Biochemist: Which surface does this minibinder cover on its target, a DUF4286 family protein from Chitinophagaceae?

The target is MYIVVHHDIADTEDFWASAQRNLPRLPEGGVKRIVNLFPNQSMDKCTCVWEADSIENLDKYLREKVGDSSRESYYQINEATAVGLFG

The 91-residue starting binder is DKNDKVYVIAQLTSLDGKGKPIIEKVKTNRTKKILDIILIVKIDGKERIFRIIVDMEELKRLGSINVIIRFRNEKGNLFELQVFILYLPKN

Structural biologist: It covers a helical stretch including target Trp16, Ala17, Ala19, Gln20 and Leu23, along with strand residues Arg33, Ile34 and Leu37 and loop residue Met43. The binder mainly uses its first and sixth strands. All structures and binding outcomes here are computer predictions, not measurements.

Biochemist: The first candidate is Val6→Phe + Tyr7→His + Thr13→Ile + Ile23→Ala. On the target, Val6 grazes Gln20, Tyr7 covers Trp16 and Ala17, Thr13 meets Arg33, and Ile23 meets Pro24. What happens?

Structural biologist: The modelled interface deteriorates sharply, and the binder cannot be placed reliably. Shrinking positions 7 and 23 may remove useful nonpolar surface.

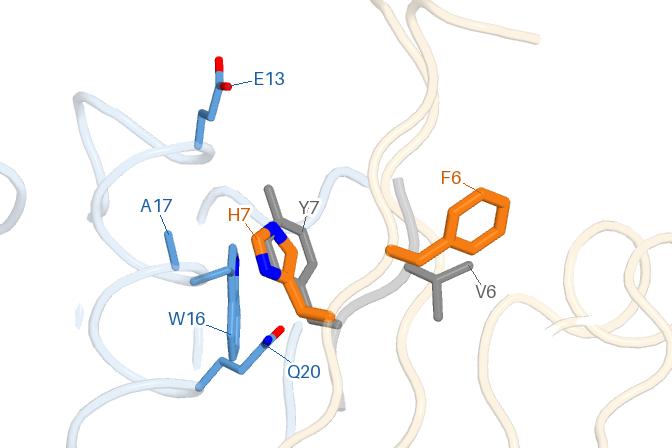
Binder Tyr7→His + Val6→Phe near target Trp16, Ala17 and Gln20, with old side chains gray, new ones orange and target residues blue. In every panel, a dashed line is a polar contact in that particular model; some don't hold up in repeat predictions, and the text doesn't count them.

Biochemist: What about Ile9→Leu + Gly63→Arg? First-strand Ile9 sits among target Trp16, Ala19, Gln20 and Leu23; Gly63, in a loop, has no lasting contact.

Structural biologist: The modelled interface improves, making this the incumbent, the design that subsequent candidates build on. Leu9 keeps the same partners, and Arg63 brushes target Gln41. Leucine branches farther from the backbone and may fit better, though either replacement could be responsible.

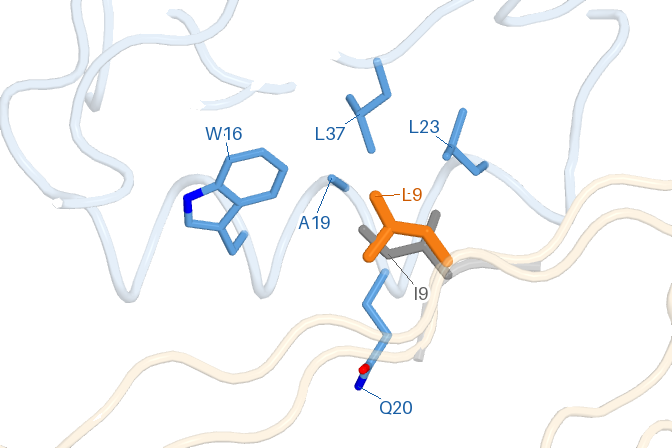
Binder Ile9→Leu among target Trp16, Ala19, Gln20 and Leu23.

Biochemist: And Val6→Ile + Leu9→Ile + Lys20→Ile + Ile34→Val? Of these binder residues, only Leu9 engages the target substantially, at that helical patch.

Structural biologist: The modelled interface deteriorates greatly. Ile6 and Ile9 keep their predecessors' partners and the other two stay clear, so contacts don't explain it.

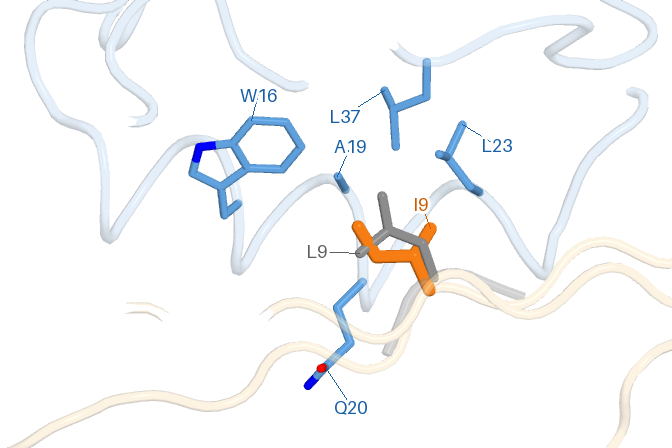
Binder Leu9→Ile beside target Trp16, Ala19 and Leu23.

Biochemist: Take Tyr7→Glu + Gln11→Met + Phe84→Leu. Tyr7 lies against target Trp16, Gln11 hydrogen-bonds to the backbone of target Ile34, and sixth-strand Phe84 meets target Leu37.

Structural biologist: There is a large deterioration, with no dependable modelled arrangement. Methionine cannot replace the amide's hydrogen bonding, and losing two aromatic rings probably costs packing.

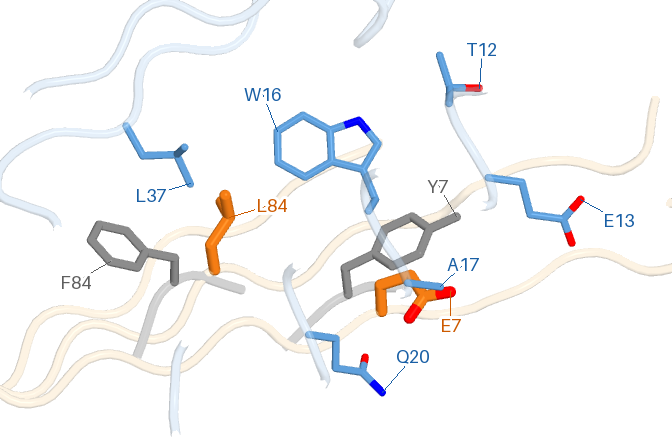
Binder Tyr7→Glu + Phe84→Leu with target Trp16, Ala17 and Leu37.

Biochemist: How does Asn3→Gly + Tyr7→Phe + Leu88→Lys fare? Asn3 is off the interface, Tyr7 covers target Trp16 and Ala17, and Leu88 touches target Met43.

Structural biologist: It improves the modelled interface and becomes the incumbent. Phe7 and Lys88 retain those partners. A ring without a hydroxyl may suit the nonpolar patch, while lysine's hydrocarbon stem can still lie against methionine, but their contributions aren't separated.

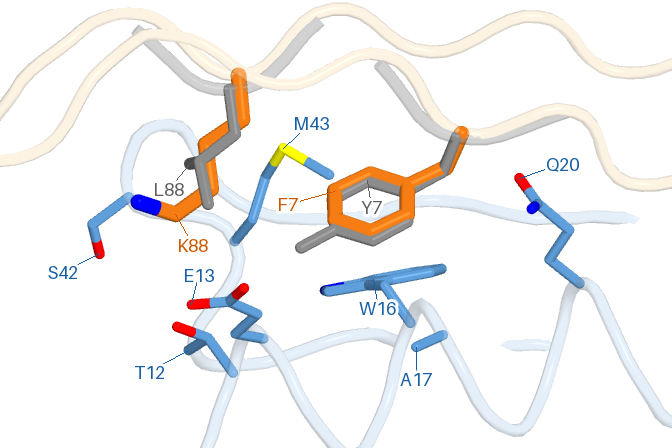
Binder Tyr7→Phe + Leu88→Lys with target Trp16, Ala17 and Met43.

Biochemist: Consider Gln11→Tyr + Phe84→Ala + Leu86→Ala. Gln11 makes its backbone bond, while Phe84 and Leu86 together cover target Trp16, Ile34, Leu37 and Met43.

Structural biologist: The modelled interface deteriorates severely, leaving the binder's position uncertain. The alanines probably leave hydrophobic surface uncovered, and tyrosine is unlikely to reproduce glutamine's bond.

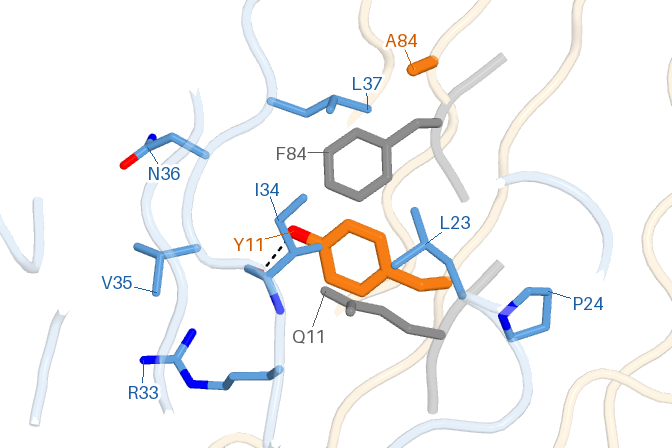
Binder Gln11→Tyr + Phe84→Ala near target Arg33, Ile34 and Leu37.

Biochemist: And Thr13→Tyr + Arg63→His? In the incumbent, Thr13 just reaches target Arg33, and Arg63 hydrogen-bonds to the backbone of target Gln41.

Structural biologist: The modelled interface holds about level, so the incumbent stays. Tyr13 rests against Arg33, but His63 loses the bond and binder Gln11 leaves target Leu23. Gains and losses may cancel.

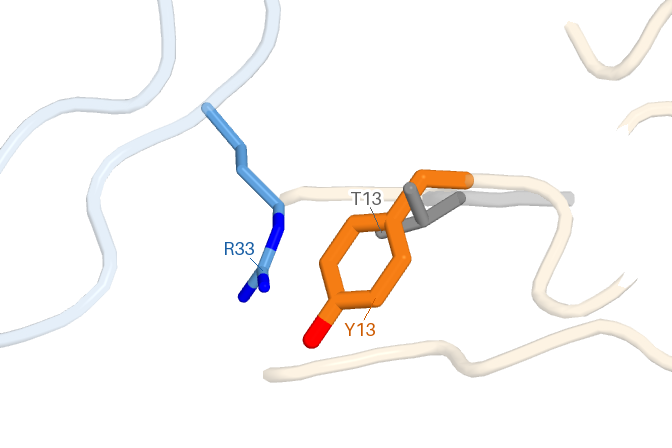
Binder Thr13→Tyr beside target Arg33.

Biochemist: Next is Phe7→Ile + Leu9→Trp + Gln11→Leu, along the strand that runs from target Trp16 past Leu23 to Ile34.

Structural biologist: Here the modelled interface deteriorates drastically, without a trustworthy placement. Tryptophan may be too bulky, and leucine's side chain cannot hydrogen-bond.

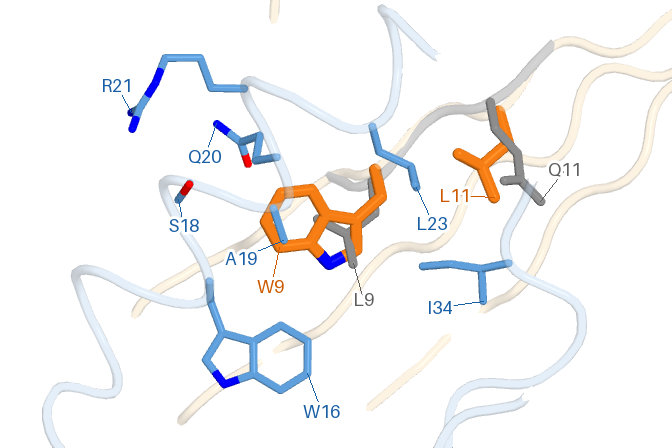
Binder Leu9→Trp + Gln11→Leu, overlaid on the earlier design's pose, with target Trp16, Leu23 and Ile34.

Biochemist: What of Val6→Ile + Phe7→Tyr + Gln11→Asn + Ile34→Pro? Val6 and Phe7 face the target helix, Gln11 bonds to the target backbone, and binder Ile34 has no steady partner.

Structural biologist: The modelled interface deteriorates. Tyr7 keeps the ring's contacts; Asn11 touches target Arg33 but loses the bond, plausibly because it is one carbon shorter. Proline could also disturb the binder's third strand.

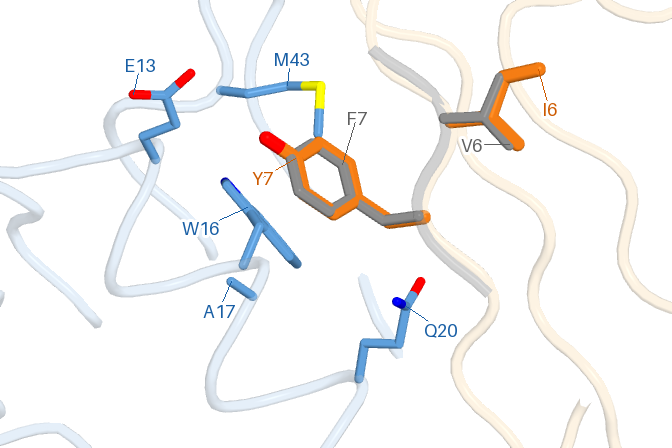
Binder Phe7→Tyr + Val6→Ile near target Trp16, Ala17 and Gln20.

Biochemist: Then Lys5→Arg + Leu86→Tyr? Lys5 forms a salt bridge with target Glu13, and Leu86 nestles among target Trp16, Leu37 and Met43.

Structural biologist: That brings a steep deterioration in the modelled interface. Arg5 keeps the bridge, but Tyr86 trades Trp16 for target Pro39, and binder Arg63 and Lys88 lose their contacts. The larger ring may not fit leucine's space.

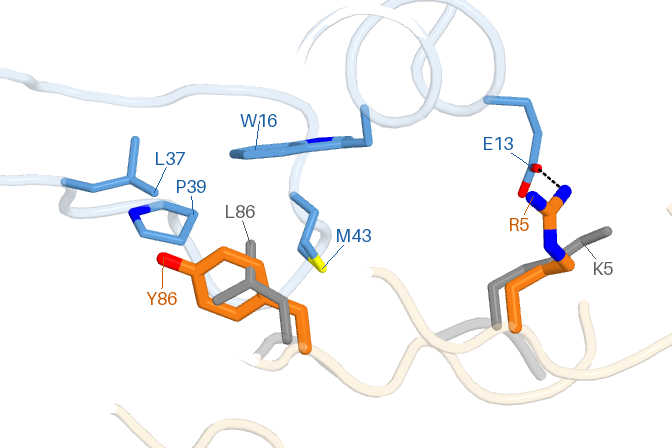
Binder Leu86→Tyr + Lys5→Arg with target Glu13, Trp16, Pro39 and Met43.

Biochemist: How about Leu9→Trp + Ala10→Leu? Leu9 occupies the helical patch, and Ala10 skims target Leu23 and Pro24.

Structural biologist: The modelled interface deteriorates heavily, and no convincing complex emerges. Both Trp9 candidates behave this way, suggesting crowding, although neither changes that position alone.

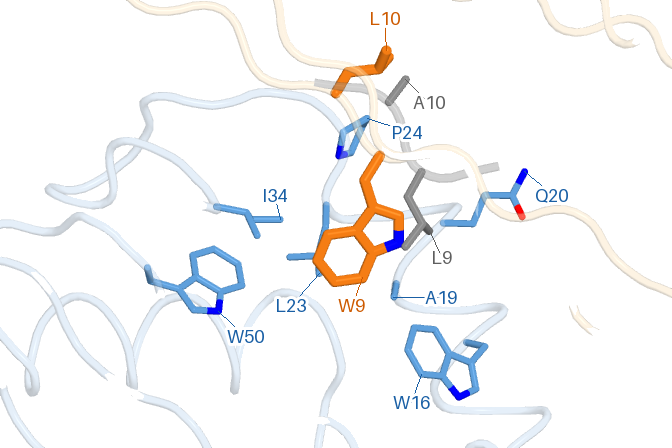
Binder Leu9→Trp + Ala10→Leu near target Trp16, Leu23 and Pro24.

Biochemist: And Phe7→Tyr + Leu9→Ile + Gln11→Asn + Lys88→Leu? On the target, the first two contact Trp16, the third bonds to Ile34, and the fourth meets Met43.

Structural biologist: The modelled interface deteriorates by a wide margin. Asn11 bonds to the backbone of target Leu23 instead, and binder Arg63 loses its bond, although Thr13 gains contact with target Arg33. The other replacements keep their partners, so altered hydrogen bonding may contribute.

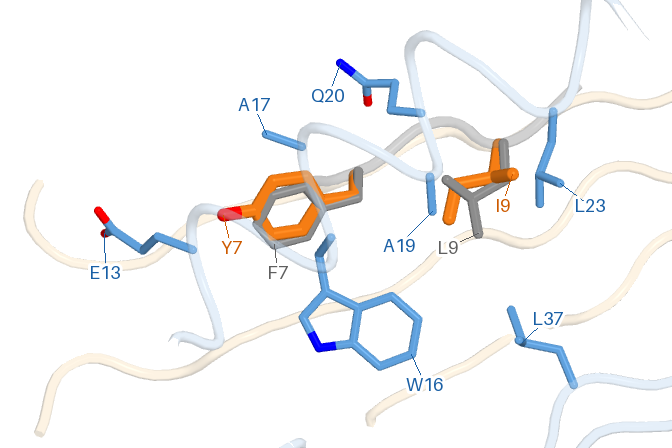
Binder Leu9→Ile + Phe7→Tyr against target Trp16, Ala17 and Leu23.

Biochemist: Now Ala10→Arg + Leu86→Tyr + Lys88→Arg. Ala10 lightly touches target Pro24, Leu86 spans target Trp16, Leu37 and Met43, and Lys88 also meets Met43.

Structural biologist: The modelled interface deteriorates sharply. Arg10 gains a bond to the backbone of target Gln20 and Arg88 a salt bridge to target Glu13, but Tyr86 loses Leu37 and binder Arg63 its bond. New polar contacts apparently don't compensate for disturbed packing.

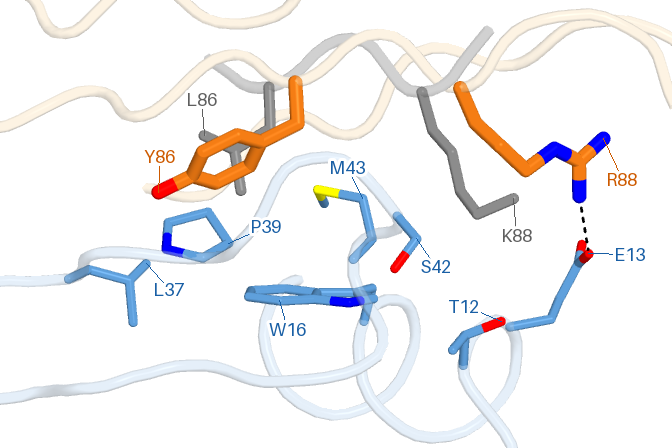
Binder Leu86→Tyr + Lys88→Arg with target Glu13, Trp16, Leu37 and Met43.

Biochemist: What does Leu9→Ile + Lys46→Val + Leu78→Phe do? Only Leu9 consistently touches the target, between Trp16 and Leu23.

Structural biologist: The modelled interface deteriorates. Ile9 keeps its neighbours, but binder Gln11 loses target Leu23 and binder Leu86 loses target Leu37. Isoleucine may shift the seating, or the other replacements may affect the fold.

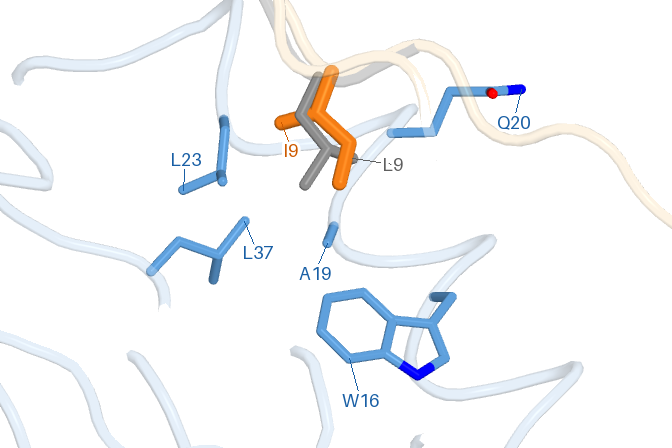
Binder Leu9→Ile with target Trp16, Leu23 and Leu37.

Biochemist: And Lys5→Thr + Phe7→Leu, where Lys5 pairs with target Glu13 and Phe7 covers target Trp16 and Ala17?

Structural biologist: This modelled interface also deteriorates. Thr5 loses the salt bridge and Leu7 reaches only Trp16, so both the charge and the ring's breadth may matter.

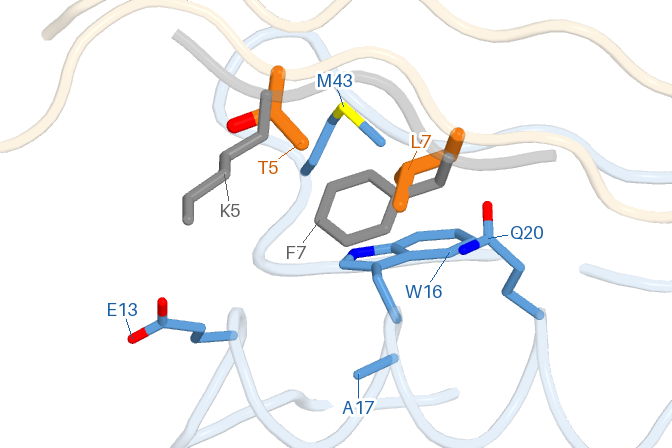
Binder Phe7→Leu + Lys5→Thr near target Glu13, Trp16 and Ala17.

Biochemist: Take Asp1→Ser + Thr13→Val + Asn29→Ile + Tyr87→Phe. Thr13 grazes target Arg33, Tyr87 grazes target Met43, and the others lack steady contacts.

Structural biologist: The modelled interface improves, giving a new incumbent. Val13 settles against Arg33, while Phe87 stays marginal. Exchanging threonine's hydroxyl for a methyl may suit arginine's hydrocarbon stem, though the other replacements could contribute.

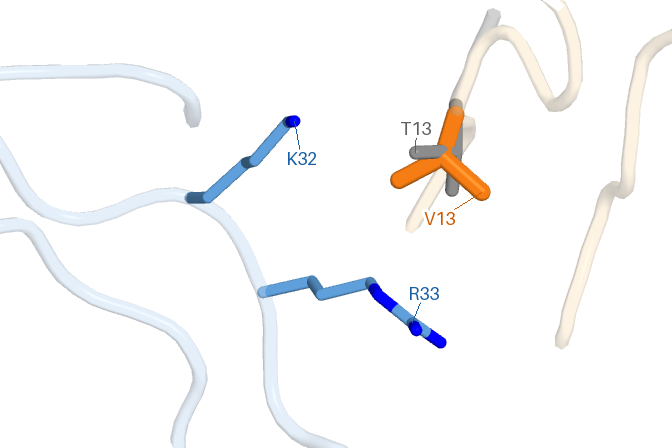
Binder Thr13→Val beside target Lys32 and Arg33.

Biochemist: What about Phe7→Tyr + Leu9→Ile + Asn66→Glu? Phe7 and Leu9 share target Trp16, and Asn66 is off the interface.

Structural biologist: The incumbent stays, because the modelled interface deteriorates. The partners are unchanged, so contacts offer no explanation.

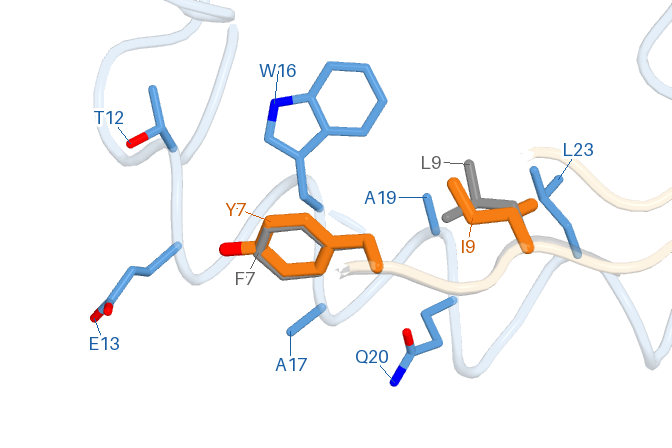
Binder Leu9→Ile + Phe7→Tyr with target Trp16, Ala17, Gln20 and Leu23.

Biochemist: Which design is best overall?

Structural biologist: The one carrying Asp1→Ser + Asn3→Gly + Tyr7→Phe + Ile9→Leu + Thr13→Val + Asn29→Ile + Gly63→Arg + Tyr87→Phe + Leu88→Lys. Its modelled interface improves greatly on the start and is predicted with confidence.

Its sequence is SKGDKVFVLAQLVSLDGKGKPIIEKVKTIRTKKILDIILIVKIDGKERIFRIIVDMEELKRLRSINVIIRFRNEKGNLFELQVFILFKPKN

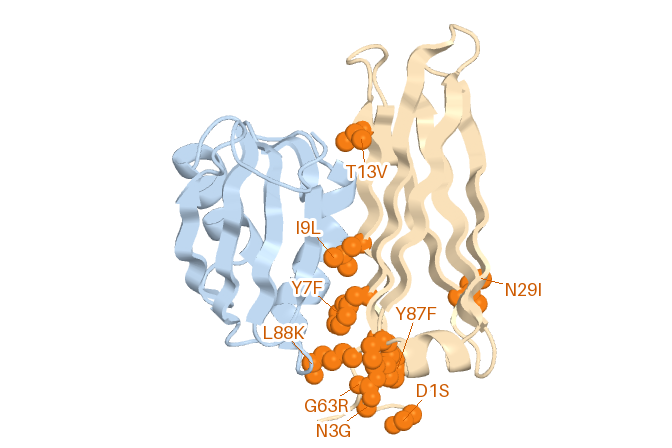
The final complex, target pale blue and binder pale orange, with side chains that differ from the start as orange spheres.

Biochemist: So what does this target want from a binder?

Structural biologist: The predictions favor snug nonpolar packing around target Trp16, supplied by binder Phe7, Leu9 and Leu86. Beside them, Phe84 covers target Leu37, Lys88 meets target Met43, Val13 meets target Arg33, and Ile23 meets target Pro24. They also favor keeping the polar links: a positive residue at 5 for target Glu13, the backbone of Val8 bonded to target Gln20, and glutamine at 11 to reach the backbone of target Ile34.

Since replacements come in groups, individual preferences remain inferences. With that caution, the predictions favor avoiding tryptophan or isoleucine at binder position 9, tyrosine or alanine at 86, smaller residues at 7 and 84, and shorter or nonpolar ones at 11.